# Redesigning a nanobody against the flagellar export chaperone FliS

Target, FliS from Carnobacteriaceae: MGYSSGAKQYKKNQIETASPKQLVILLYEGAIKFIRLGELAVEKKEYDKVNTNLIKAQDIVAELMVSLNHQDGGNAIASELENLYSFILNQLIQANLHKDKEKMSEARGLMTELLEAWTSI

Starting nanobody: DVQLVESGGGLVQAGGSLRLSCAASGFNISYYMTYWGRQAPGKGREWVSGIRGIIGIIYYADSVKGRFTISRDNAKNTLYLQMNNLKPEDTALYYCARRGPGGGGKDYWGQGTQVTVSS

Predicted starting complex, target first:
């Protein structure tokens, strides 16, 4: 799943012009992709690639959490969503630390469930 | 360990009401889609009603819409099904479940609670 320099620039430009909802979807898709790559890397015992991909996924989840703080506190859904992101972030940290493919799969599944929910509203 | 324990079933006359409870443990009910299903004797499983995780979107099967109400209490980690205007065709083993996350995860099921509606 590598990207050429041109493909990476195209994705960056796409993100910079995307609507707020489209940006969130792209972030979710990115996190899901990196977690799956981490799972595959565990299967191949390529633990440097597990580290690289899981750190990228963690960075995306952290960015999603920061985005909630900028949207205004006090929303009950935002508070619950922050708790879920924190849970997912911790799962990704523990999964990378222990090279635990099952924890990676659960974290990916939670991100996928959220993506499905957002695209259905 | 993920566990789901249903309660509140029983025998009730047509037109009556029951409230089912599903106590969840081993996961946070607010993070996952959870749902009620049922299986009548000699018939296949039927999906009844579900709530998505954080977003909380609620779905009902057409056969129960307007009569059943799904809800949850996140502080108690418990899912509920209020069943009103019960009919003999609602007789079934009712179970709660947690949907396997995203596109291929394993569902977890409770053992179920029997609801019998007499005419």
């Amino acid at each position: 799943m590598g990207y050429s320099s041109g493909a990476k620039q195209y994705k960056k430009n796409q993100i910079e012009t995307a609507s707020p909802k489209q940006l969130v979807i792209l972030l979710y898709e990115g996190a899901i992709k990196f977690i799956r790559l981490g799972e595959l890397a565990v299967e191949k015992k390529e633990y440097d690639k597990v580290n690289t991909n899981l750190i990228k996924a963690q960075d995306i989840v952290a960015e999603l959490m920061v985005s909630l703080n900028h949207q205004d506190g006090g929303n009950a859904i935002a508070s619950e969503l922050e708790n879920l992101y924190s849970f997912i972030l911790n799962q990704l940290i523990q999964a990378n630390l222990h090279k635990d493919k099952e924890k990676m799969s659960e974290a990916r599944g939670l991100m996928t469930e959220l993506l499905e929910a957002w695209t259905s509203i | 360990d993920v566990q789901l324990v249903e309660s509140g079933g029983g025998l009730v006359q047509a037109g009556g009401s029951l409230r089912l409870s599903c106590a969840a443990s081993g996961f946070n009910i607010s993070y996952y889609m959870t749902y009620w299903g049922r299986q009548a004797p000699g018939k296949g499983r039927e999906w009844v009603s579900g709530i998505r995780g954080i977003i909380g979107i609620i779905y009902y099967a057409d056969s129960v819409k307007g009569r059943f109400t799904i809800s949850r209490d996140n502080a108690k980690n418990t899912l509920y099904l209020q069943m009103n205007n019960l009919k003999p065709e609602d007789t079934a083993l009712y179970y709660c479940a947690r949907r396997g996350p995203g596109g291929g995860g394993k569902d977890y099921w409770g053992q179920g609670t029997q609801v019998t509606v007499s005419s």

The site is almost entirely helical, comprising FliS Glu39 and parts of Ile77–Phe87 and Ser105–Ile121. Numbering is sequential along each chain, not by an antibody scheme, and every replacement is in the nanobody. All structures and binding outcomes here are predicted rather than measured.

## R99M and G102E

The starting nanobody, our first working design, has no reliable placement on FliS. What happens when CDR3 Arg99 becomes methionine and Gly102 becomes glutamate?

Predicted affinity decreases, so both replacements are dropped. The variant also lacks a reliable placement, leaving no contacts to explain why.

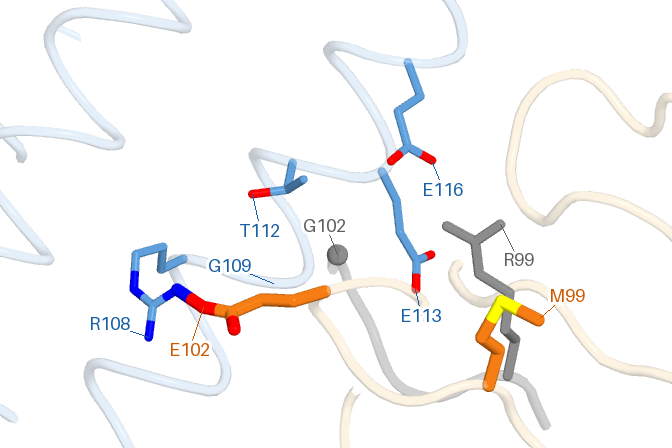
R99M and G102E with FliS Arg108, Glu113 and Glu116, showing old side chains in gray, new ones in orange and target residues in blue. Each close-up shows one of several predicted models, with close polar atoms joined by dashes; the text goes by what most predictions agree on, which may be fewer bonds.

## G103D

CDR3 Gly103 has no assignable contacts. How does aspartate fare there?

It is expected to help, and G103D joins the working design. Asp103 grazes FliS Arg108, whose opposite charge may help position the loop.

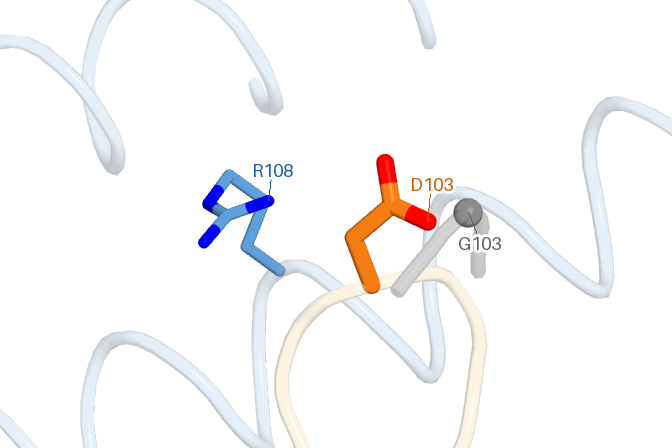
G103D with FliS Arg108.

## M33D and I55F

CDR1 Met33 has no consistent partner, and CDR2 Ile55 only brushes FliS Ala117. What do aspartate and phenylalanine bring?

Predicted affinity increases, and both are kept. Phe55 rests against FliS Ile77, Ala117 and Trp118, while Asp33 sits near the likewise negative FliS Glu113. A larger ring covering hydrophobic surface is a plausible explanation, but this round does not separate the replacements.

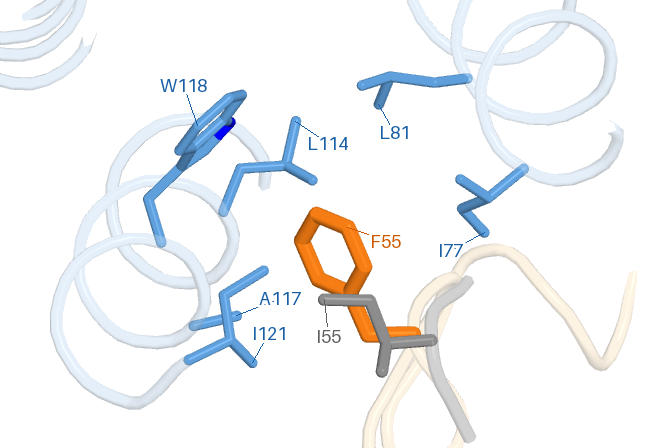
I55F with FliS Ile77, Ala117 and Trp118.

## D33G and R52L

Asp33 lies near FliS Glu113, and CDR2 Arg52 forms salt bridges with FliS Glu113 and Glu116. What if they become glycine and leucine?

Predicted affinity is far lower, and neither is kept. The variant has no dependable docking position. Losing the salt bridges may outweigh any relief from repulsion.

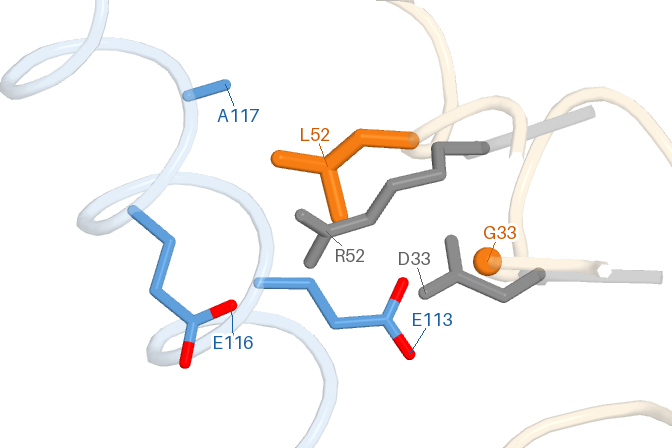
D33G and R52L with FliS Glu113 and Glu116.

## P101L and G104D

In CDR3, Pro101 lies against FliS Gly109 and Leu110, and Gly104 makes a backbone hydrogen bond to FliS Ser105. How do leucine and aspartate compare?

The pair is inferior by the score and is discarded. Leu101 adds contact with FliS Glu113, but Asp104 finds no partner, Gly102 loses its backbone bond to that glutamate, and Asp103 approaches negative FliS Glu39. The lost hydrogen bonds may cost more than the packing returns.

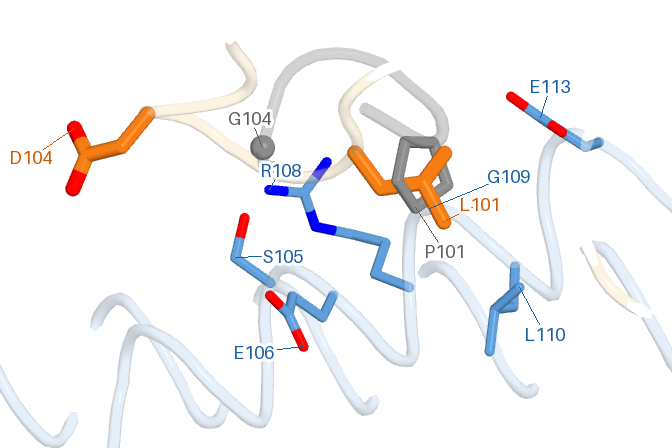
P101L and G104D with FliS Ser105, Gly109, Leu110 and Glu113.

## I54M, D103M and G104W

CDR2 Ile54 nestles against FliS Glu80, Leu81 and Leu84. Asp103 now forms a salt bridge with FliS Arg108, and Gly104 bonds to FliS Ser105. What follows from two methionines and a tryptophan?

Together they are expected to hurt greatly, so the working design stands. No convincing complex emerges. Methionine cannot form the salt bridge and tryptophan may crowd the loop, but their shares are unknown.

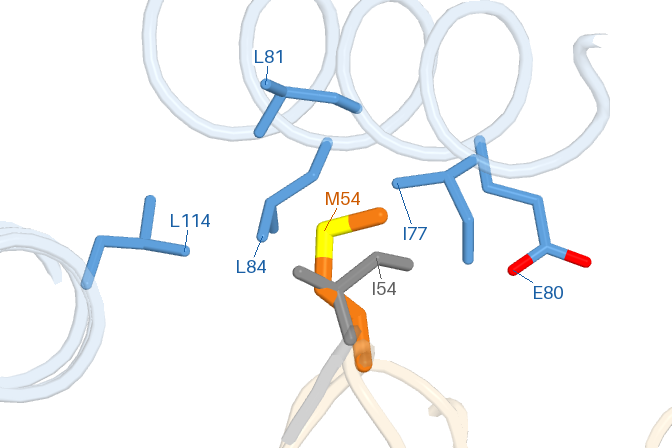
I54M with FliS Glu80, Leu81 and Leu84.

## Y31M, D33V and D103N

CDR1 Tyr31 contacts FliS Leu84 and Phe87, Asp33 neighbors FliS Glu113, and Asp103 pairs with FliS Arg108. How do methionine, valine and asparagine perform?

Predicted affinity decreases sharply, and all three are dropped. Placement becomes uncertain, possibly because an aromatic contact and a charge pair disappear together.

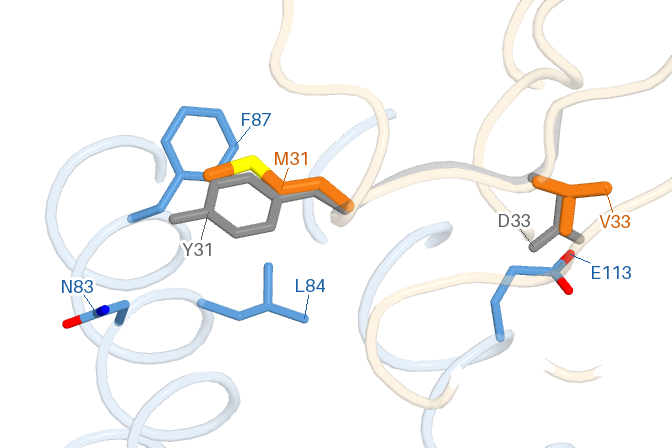
Y31M and D33V, overlaid on the earlier design's pose, with FliS Leu84, Phe87 and Glu113.

## I54V and K106R

Ile54 meets FliS Glu80, Leu81 and Leu84, while CDR3 Lys106 skims FliS Glu102. What comes of valine and arginine?

Predicted affinity is essentially unchanged, and the working design stays. Val54 keeps the same partners, Arg106 has no lasting contact, and Tyr31 gains FliS Asn83. Isoleucine's extra carbon appears dispensable.

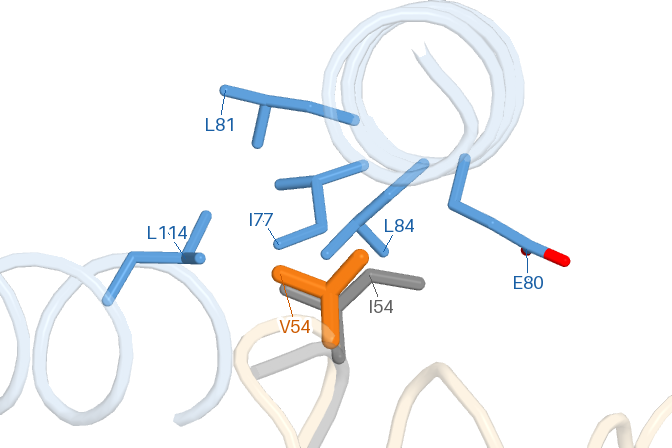
I54V with FliS Glu80, Leu81 and Leu84.

## D33E and R98N

Asp33 sits by FliS Glu113, and CDR3 Arg98 forms a salt bridge with FliS Glu106. What happens with glutamate and asparagine?

This variant is far inferior by the score and is set aside. It cannot be placed reliably. The lost bridge, or a longer acid facing an acidic surface, could be responsible.

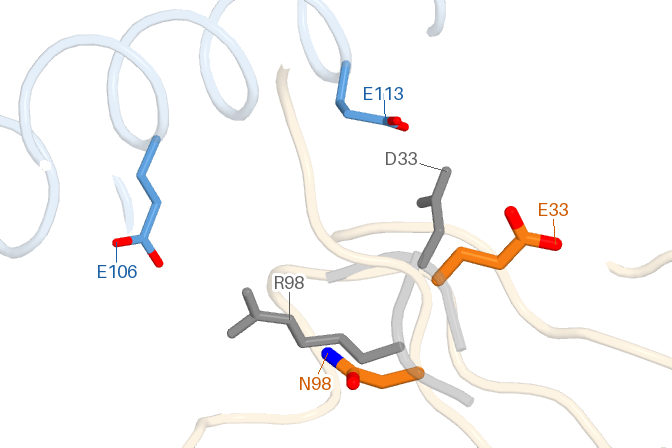
D33E and R98N with FliS Glu106 and Glu113.

## Y31F and F55I

Tyr31 leans on FliS Leu84 and Phe87, and Phe55 on FliS Ile77, Ala117 and Trp118. What if the first loses its hydroxyl and the second reverts to isoleucine?

Predicted affinity is much lower, so neither carries forward. The docking is no longer well defined, perhaps because isoleucine cannot span the patch that the ring covers.

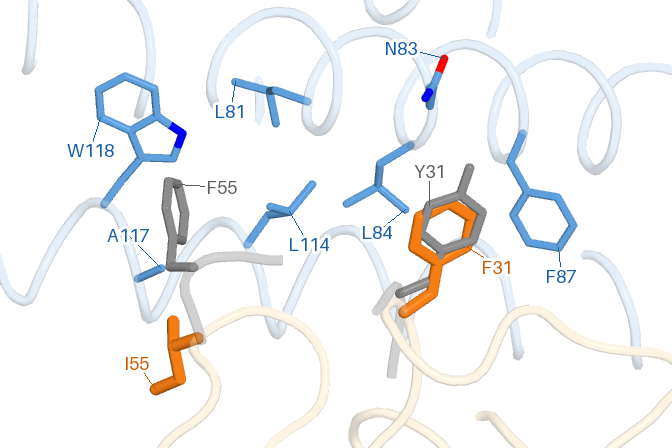
Y31F and F55I with FliS Leu84, Phe87, Ala117 and Trp118.

## P101Q and K106R

Pro101 touches FliS Gly109 and Leu110, and Lys106 just reaches FliS Glu102. Where do glutamine and arginine leave the design?

They are expected to hurt and are not adopted. Gln101 hydrogen-bonds to the FliS Leu110 backbone, and Arg106 has no stable partner. Asp103 gains a backbone bond to FliS Ser105 but nears FliS Glu39. Meanwhile Arg98 and Gly102 lose their links to FliS Glu106 and Glu113, suggesting a costly loop rearrangement.

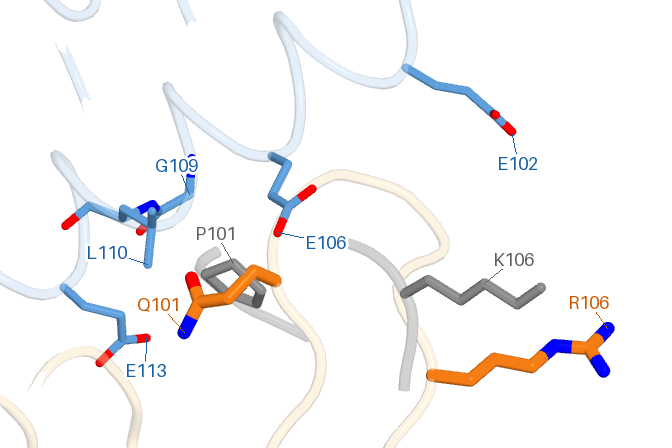
P101Q and K106R with FliS Glu102, Glu106, Gly109 and Leu110.

## N28R and I54V

CDR1 Asn28 has no regular partner, while Ile54 contacts FliS Glu80, Leu81 and Leu84. What do arginine and valine do?

The variant is superior by the score and becomes the working design. Arg28 forms a salt bridge with FliS Glu80, Ser30 hydrogen-bonds to the same glutamate, and Tyr31 gains FliS Asn83. Val54 keeps the existing packing. Since I54V changed little alongside K106R, the new charge pair is a plausible cause, though N28R is not tested alone.

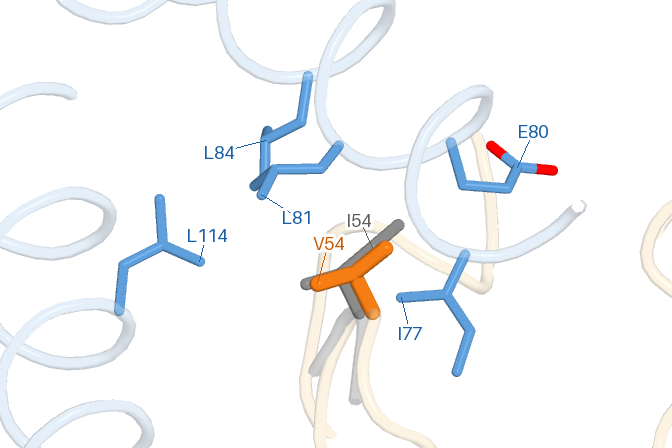
I54V with FliS Glu80, Leu81 and Leu84.

## R52S, G102P and G104S

By now Arg52 has no persistent contact. Gly102 makes a backbone bond to FliS Glu113, and Gly104 grazes FliS Ser105. How do serine, proline and serine fare?

Predicted affinity is higher, and all three carry forward. Pro102 makes a backbone bond to FliS Ser105 and lies against FliS Arg108 and Gly109, while neither serine holds a contact. Asp33 gains packing and a backbone bond with FliS Glu113, though it nears FliS Glu116. Pro101 loses its packing, and Tyr31 loses a bond to the FliS Asn83 backbone. Proline may stiffen CDR3 in a useful shape, but the credit belongs to the set.

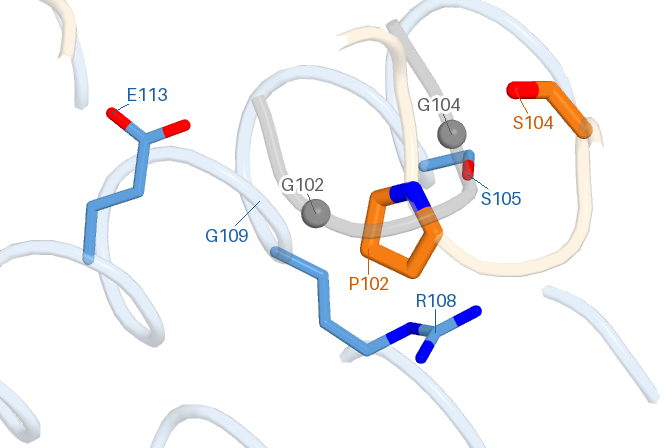
G102P and G104S with FliS Ser105, Arg108, Gly109 and Glu113.

## Y31F

Tyr31 rests on FliS Asn83, Leu84 and Phe87. What does phenylalanine alone change?

The two designs are about level by the score, and tyrosine stays. Phe31 keeps those contacts and adds FliS Glu80, so the hydroxyl seems unnecessary. This points to F55I in the earlier paired loss, although the surrounding sequence has since changed.

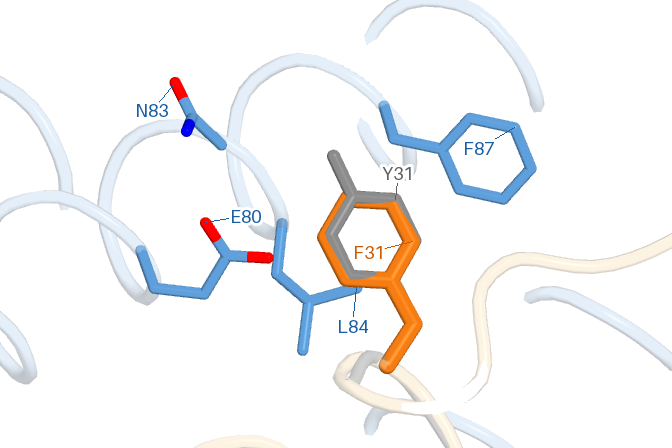
Y31F with FliS Glu80, Asn83, Leu84 and Phe87.

## I57Y and P102Q

CDR2 Ile57 touches FliS Ala117, and Pro102 engages FliS Ser105, Arg108 and Gly109. What results from tyrosine and glutamine?

Predicted affinity decreases steeply, and both are rejected. Tyr57 adds FliS Ile121, but Gln102 only brushes FliS Ser105, Arg108 and Thr112. Losing proline's close fit and backbone bond is the likelier cause.

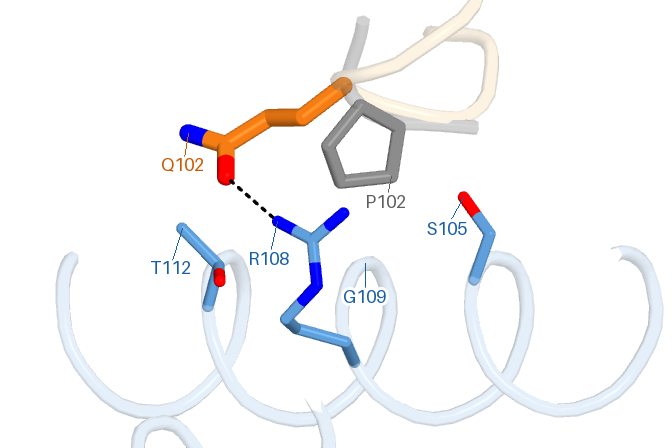
P102Q with FliS Ser105, Arg108, Gly109 and Thr112.

## Y31K, F55W and D103W

Tyr31 covers FliS Asn83, Leu84 and Phe87, and Phe55 covers FliS Ile77, Leu114, Ala117 and Trp118. Asp103 pairs with FliS Arg108 near FliS Glu39. What about a lysine and two tryptophans?

The combination is expected to hurt badly and is dropped. No trustworthy arrangement remains. Charge on a hydrophobic patch, an oversized ring and a lost salt bridge could each contribute.

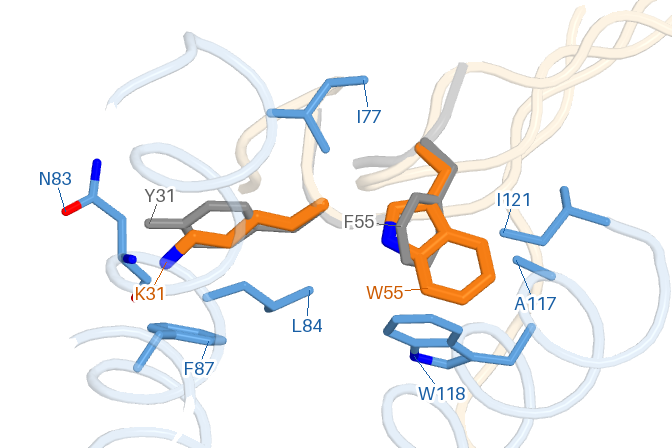
Y31K and F55W, overlaid on the earlier design's pose, with FliS Ile77, Leu84, Phe87 and Trp118.

## R98N

Arg98 forms a salt bridge with FliS Glu106. What does asparagine do on its own?

Predicted affinity is far lower, and arginine stays. The nanobody loses its defined placement, probably because short, neutral asparagine cannot sustain the bridge. R98N could therefore explain the earlier loss with D33E.

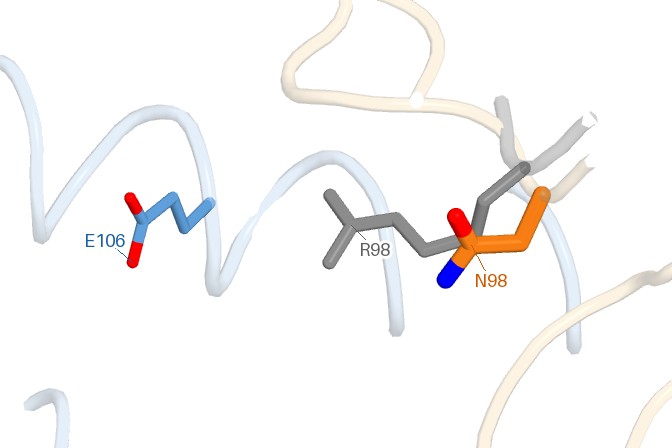
R98N with FliS Glu106.

## What the predictions favor

The best design carries N28R, M33D, R52S, I54V, I55F, G102P, G103D and G104S. Its interface is confidently modelled, and its predicted affinity is far higher than the starting nanobody's.

Final sequence: DVQLVESGGGLVQAGGSLRLSCAASGFRISYYDTYWGRQAPGKGREWVSGISGVFGIIYYADSVKGRFTISRDNAKNTLYLQMNNLKPEDTALYYCARRGPPDSGKDYWGQGTQVTVSS

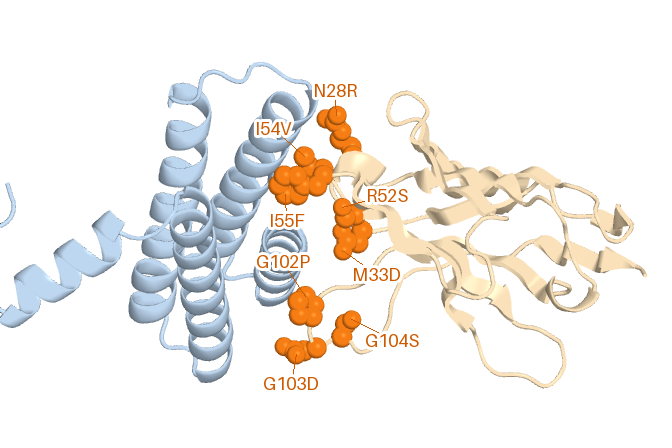
The final complex, with FliS pale blue, the nanobody pale orange and side chains that differ from the start as orange spheres.

The predictions favor a hydrophobic center: an aromatic ring at nanobody position 31 against FliS Leu84 and Phe87, valine or isoleucine at 54, and phenylalanine at 55 against FliS Ile77, Leu114, Ala117 and Trp118. Around it they favor complementary charges, with nanobody Arg28, Arg98, Arg99 and Asp103 meeting FliS Glu80, Glu106, Glu116 and Arg108, respectively. Proline at 102 appears to suit the helix surface at FliS Gly109, and nanobody Asp33 is tolerated despite its acidic neighbors.

The clearest change to avoid is replacing Arg98 with a short, neutral residue. Combined replacements also argue against removing the rings at 31 and 55, neutralizing Asp103, or exchanging the CDR3 prolines for longer, flexible side chains.